Student: A tyrosine sits among the helical residues of this site on 2,3-bisphosphoglycerate-dependent phosphoglycerate mutase. How should a minibinder fit around it?

The target's sequence: MPILVIVRHGQSEWNLKNLFTGWSDVELTPTGEHEAEYAGIVLRPYHFDIAFTSVLKRAIHTLSIILNQTGATIPIIENEALNERNYGDLQGLNKAEVGEKYGAQQLIAWRRSYTEVPPGGESLENTCQRVIPYYQEKIEPELKDGRNVLIVAHGNSLRALMMHLEKISPEDIAHVDLATGAPRLYEFSSKLDLNSVSYIKLPETPLDVSTLL

The starting binder: MKTEKQKKYIKLAREYLKSIGQDHDDLGQVATKAVILSMTDEEFKKYFGEDNPLRKEYLEFLEKRK

This is the structural model for those sequences.
């Protein structure tokens, strides 16, 4: 019964400054490192055979912290297909200032819409067109072979994968959020039918990420 | 419908993220922060260890709010 776990990287430096990040290769903040540590603590009871991540430092570093926490020594495959959505000309710009300059509705469209393309960048649809084929060609075969897979990547690239795995429509994806450092577990049958999807929670903690989203 | 406890820690997490210049409108960051902020000292020490600097950071934030 293979499992897939996805983890959104922890807070990064440009998250700290409320900037559009995309393909800008910024580091985790100390808070982001603690979020990665949280994910690793949550994942201690689980066994993984292979991990996939993007080529961006914040995702790679999050994965490294998780694997140190679990004690795993497994193959790690890095690929730009799992990179964050490219925000093009918006990268490095302050989100609030973009909202003031272009209007709140345009900001929402660039941040949340399935099809809206920032100048020189990608829509979520464009992101799906690179993430989903990579998953099907390189990641899904590991699951078909009965291997447990860990993916550490980004908010929009993982939302693209969630659309595929959970059959979320373009209309509905605008309202889906993915918590930083909170592992999302997919359990499959041997035929790769999806049996369950859940956030993994620490026992005896007072709040659960799934109830906050 | 969120409980009063859930609403309390969501609000606290947004205020914390705002106080450190983070994207407090990103519900994904807010949710994870709310969970960690809701931990008792015992729970935090169990999972993150005794001298984790994250705990000091949170306590300083809470003290400033008094």

Tutor: We can compare changes to the binder. All the structures and outcomes are computational estimates, and none has been measured.

Student: Take Gly21→His + Glu57→Leu. The loop glycine grazes target Asn15 through Asn18, and the helix 4 glutamate grazes target Thr31.

Tutor: The pair is predicted to be harmless, but brings no gain and is dropped. His21 makes a backbone hydrogen bond with target Asn18, while Leu57 finds no steady partner.

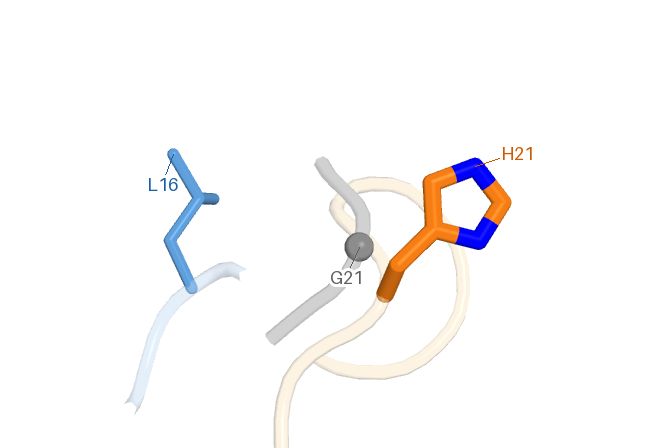
Gly21→His beside target Leu16, with the old residue gray, the new one orange and the target blue. These views use one predicted model apiece and draw its polar contacts as dashes; the discussion ignores those that don't recur across predictions.

Student: And Lys2→Leu + Glu57→Asp? The lysine, near the binder's start, rests on target Leu212, and the glutamate skims Thr31.

Tutor: This variant ranks lower. It has no reliable placement on the target, so contacts cannot explain why.

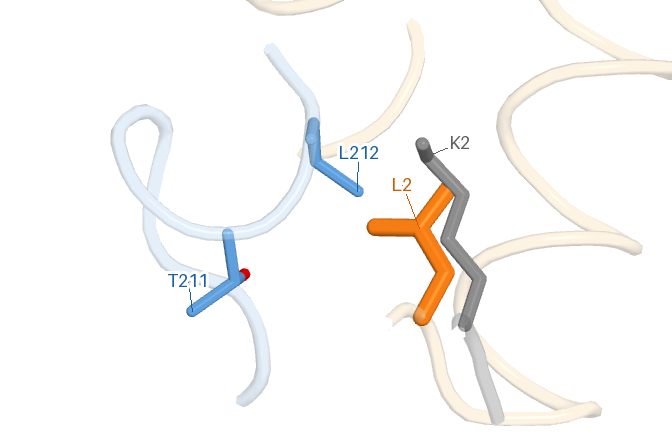
Lys2→Leu, overlaid on the earlier pose, near target Thr211 and Leu212.

Student: What about Leu27→Arg + Gly28→Leu in helix 2? The leucine touches target Asp177 and Leu213, and the glycine hydrogen-bonds to target Thr180, backbone to backbone.

Tutor: It is inferior by the score, and its position is uncertain. Such closely approaching backbones may leave no room for a side chain at 28, though the arginine could also contribute.

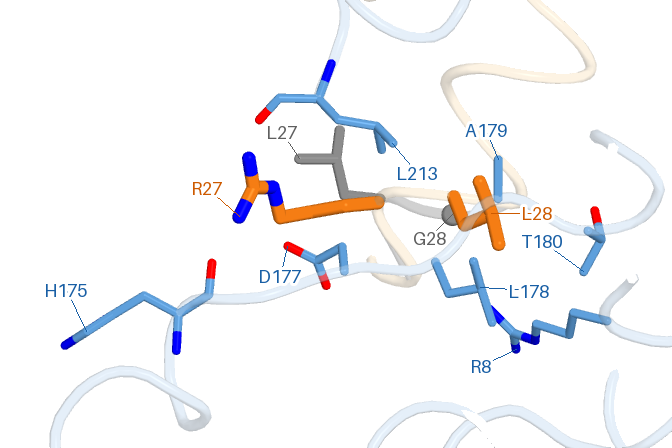
Leu27→Arg + Gly28→Leu, overlaid on the earlier pose, with target Asp177, Thr180 and Leu213.

Student: Consider Ile10→Phe + Asn52→His. The helix 1 isoleucine lies against target Leu212, and the loop asparagine hydrogen-bonds to target Glu37.

Tutor: That ranks higher and becomes the best design so far. Phe10 still meets Leu212, while His52 keeps the Glu37 bond and adds contact with target His34. A ring that both packs and hydrogen-bonds may suit this spot, but either change could be responsible.

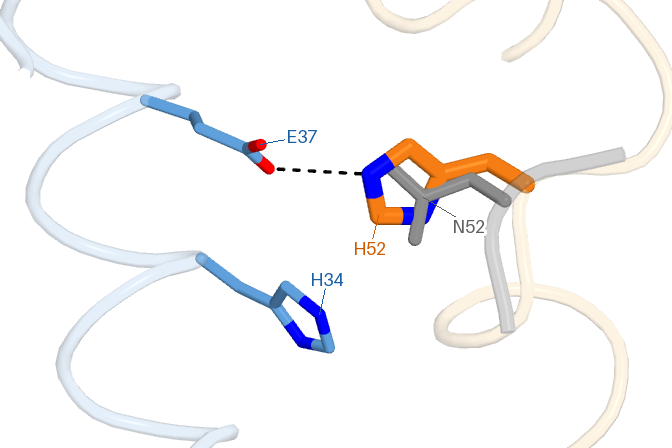
Asn52→His with target His34 and Glu37.

Student: How about Phe10→Ile + Lys33→Met? Phe10 touches target Leu212. Lys33, in helix 2, meets target Thr31 and forms a salt bridge with Glu35.

Tutor: This is far superior by the score, so both changes carry forward with His52. Ile10 retains the Leu212 contact and Met33 only brushes the lysine's partners, but binder Ile36, Phe44 and Phe48 now reach target His34. Perhaps the helices settle closer without the salt bridge, although neither change is isolated here.

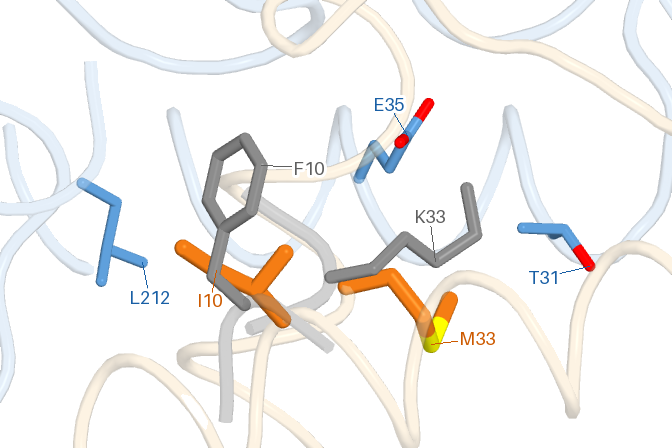
Phe10→Ile + Lys33→Met with target Thr31, Glu35 and Leu212.

Student: What of Leu27→Phe + Gly28→Tyr? Here Leu27 leans on target Leu213, and Gly28 has its backbone bond to Thr180.

Tutor: The variant ranks far lower, with no dependable docking arrangement. Crowding at 28 is again plausible, though two rings arrive together.

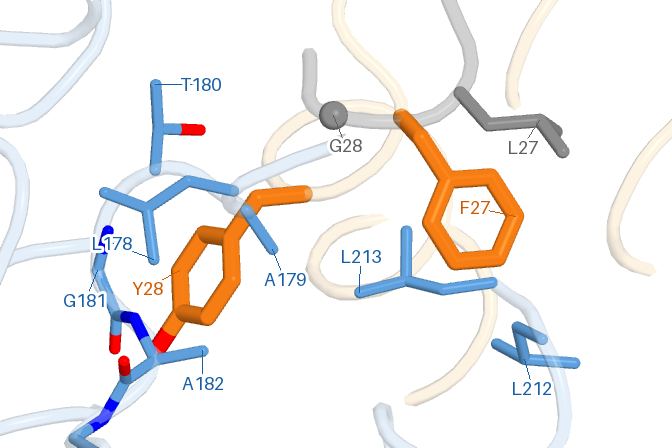
Leu27→Phe + Gly28→Tyr, overlaid on the earlier pose, near target Thr180, Gly181 and Leu213.

Student: And Thr32→Arg + Tyr47→Gln? The helix 2 threonine touches target Glu35 and that tyrosine, Tyr38, and hydrogen-bonds to Thr180's backbone. Binder Tyr47, in helix 3, covers target Ile41 and Leu202.

Tutor: Together they are predicted to be very harmful. No trustworthy pose emerges. Arginine may overfill the threonine's space, or glutamine may cover the nonpolar patch poorly.

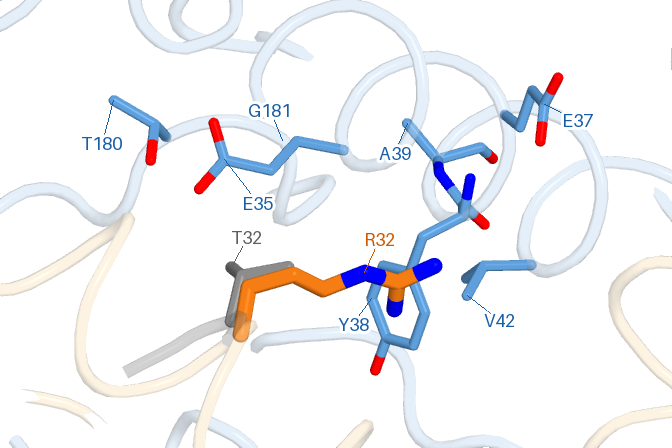
Thr32→Arg, overlaid on the earlier pose, among target Glu35, Tyr38 and Thr180.

Student: What does His52→Gln do alone? The histidine contacts target His34 and hydrogen-bonds to Glu37.

Tutor: It ranks far lower. Gln52 holds neither partner steadily. Glutamine can form hydrogen bonds too, so histidine's reach and flat shape probably matter.

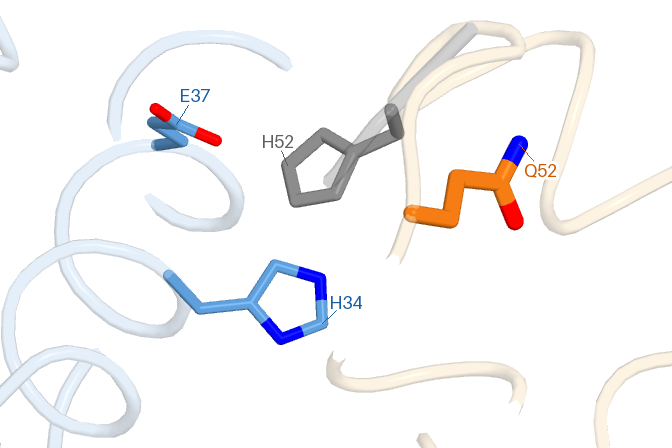
His52→Gln beside target His34 and Glu37.

Student: Take Phe48→Tyr in helix 3, where the ring nestles among target His34, Glu37, Tyr38 and Ile41.

Tutor: One added hydroxyl makes it far inferior by the score. Tyr48 loses target Tyr38 while keeping the other neighbours. Accommodating a polar tip may shift the ring.

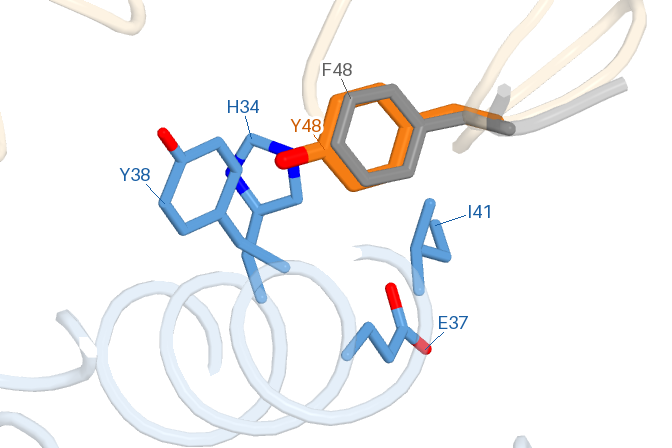
Phe48→Tyr among target His34, Glu37, Tyr38 and Ile41.

Student: How does Leu27→Val + Phe44→Asp fare? Leu27 meets target Leu213, and Phe44, in helix 3, meets target His34.

Tutor: It is predicted to be harmful. Val27 touches target Asp177 and Leu213, but Asp44 has no lasting contact, and binder Gly28 loses its backbone bond. Either the missing ring or a shift in helix 2 could account for it.

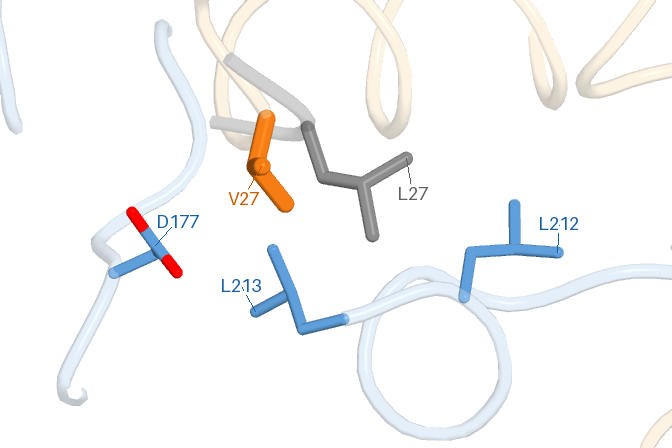
Leu27→Val with target Asp177, Leu212 and Leu213.

Student: And Gln6→Met + Gln22→Asp? Gln6, in helix 1, hydrogen-bonds to target Thr211 and touches Leu212. The loop's Gln22 bonds to target Gln11 and touches Leu16.

Tutor: The ranking hardly moves, and neither is kept. Met6 lies against target Leu207, Thr211 and Leu212, while Asp22 keeps both partners. Binder Gly28 loses its backbone bond as Thr32 gains a bond to target Gly181, so gains may offset losses.

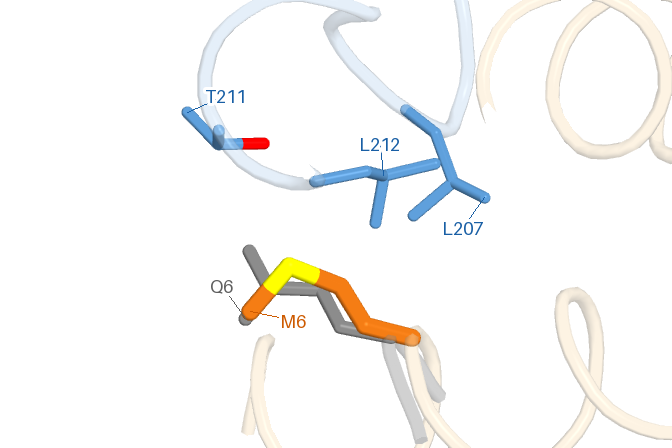
Gln6→Met near target Leu207, Thr211 and Leu212.

Student: Consider Met33→Thr + Phe48→Ser. Met33 brushes target Thr31 and Glu35, and Phe48 sits among target His34, Glu37, Tyr38 and Ile41.

Tutor: This ranks far below the best design so far. Thr33 has no steady partner, and Ser48 only hydrogen-bonds to target His34. Lost aromatic packing is a likely cause, though Thr33 may share the blame.

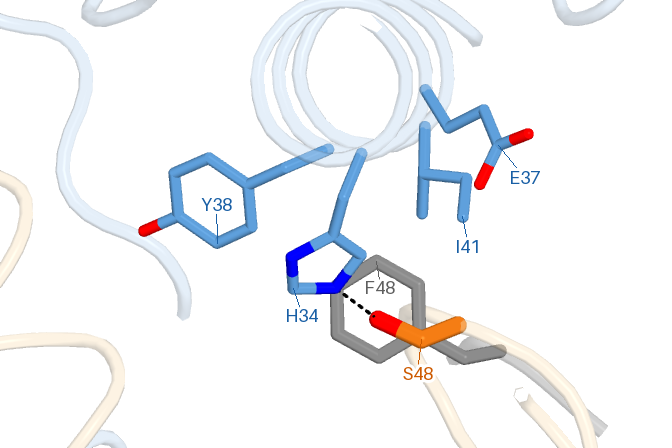
Phe48→Ser with target His34, Glu37, Tyr38 and Ile41.

Student: What about Gly28→Phe + Leu54→Ser? Gly28 bonds to target Thr180, and Leu54, in helix 4, rests on target His34.

Tutor: By the score it is far inferior, and its placement is unresolved. That fits crowding at 28, but removing the leucine's packing could also hurt.

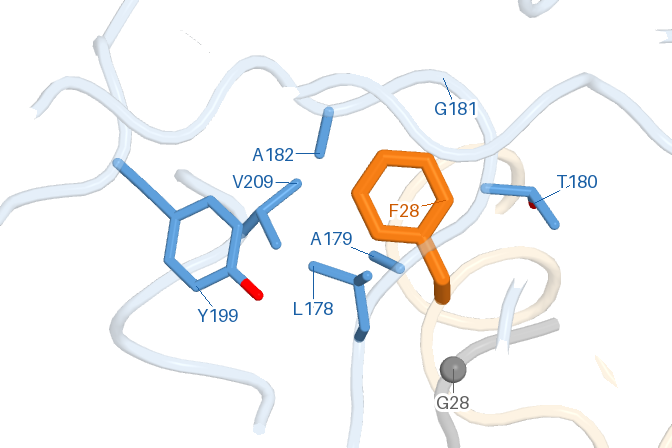
Gly28→Phe, overlaid on the earlier pose, near target Thr180, Tyr199 and Val209.

Student: And Glu43→Val? This helix 3 glutamate only skims target Glu204, Thr205 and Pro206.

Tutor: The change is predicted to be helpful and is kept. Val43 packs against target Glu204, plausibly relieving repulsion between two acids. Elsewhere, binder Lys2 gains a hydrogen bond to target Leu212's backbone, while binder Asp26 loses its salt bridge to target Arg8.

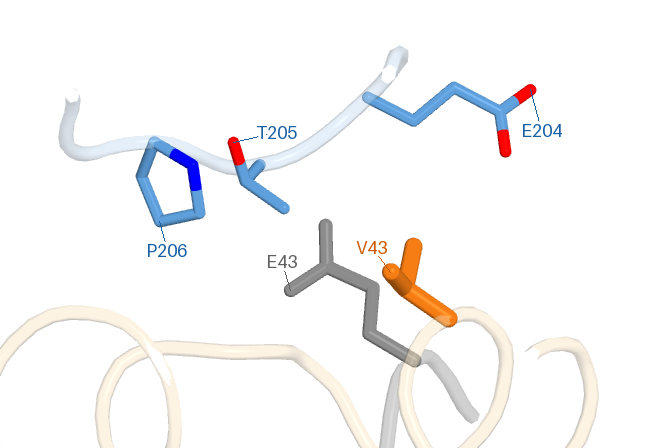
Glu43→Val beside target Glu204, Thr205 and Pro206.

Student: What of Met33→Phe + Lys46→Ala? Met33 now packs against target Thr31 and Glu35, and Lys46, in helix 3, forms a salt bridge with target Glu204.

Tutor: It ranks lower. Phe33 keeps the same neighbours, while Ala46 loses contact. The missing salt bridge may explain this, as might extra bulk at 33.

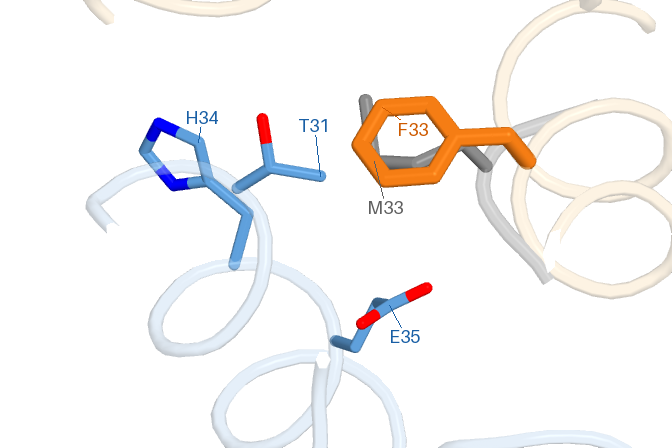
Met33→Phe with target Thr31, His34 and Glu35.

Student: Which design is best overall?

Tutor: The one carrying Lys33→Met + Glu43→Val + Asn52→His, which ranks far above the start and has a confidently predicted interface.

Its sequence: MKTEKQKKYIKLAREYLKSIGQDHDDLGQVATMAVILSMTDEVFKKYFGEDHPLRKEYLEFLEKRK

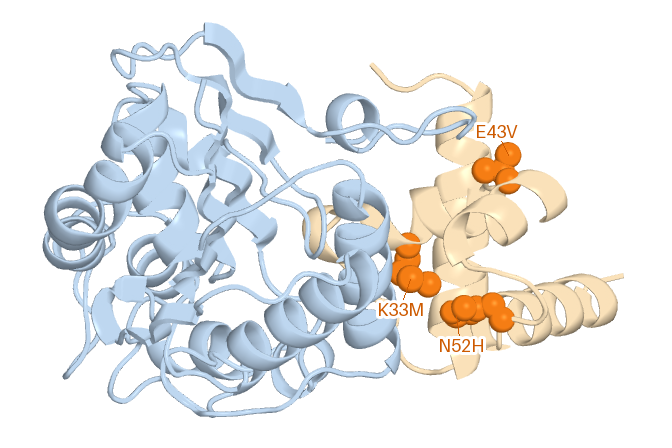
The final complex, with the target pale blue, the binder pale orange and side chains that differ from the start as orange spheres.

Student: So what does this target want from a binder?

Tutor: The predictions favor close packing along the target helix bearing His34, Glu37, Tyr38 and Ile41. The clearest evidence is for binder Phe48, a nonpolar ring, and His52, a hydrogen-bonding one. Near target Glu204, they favor valine over an acid at 43.

Paired changes give weaker support for glycine at binder position 28 against target Thr180, compact threonine at 32, flexible methionine at 33, a positive charge at 46 and an aromatic ring at 47. The predictions argue against bulk at 28, tyrosine or serine at 48, and glutamine at 52.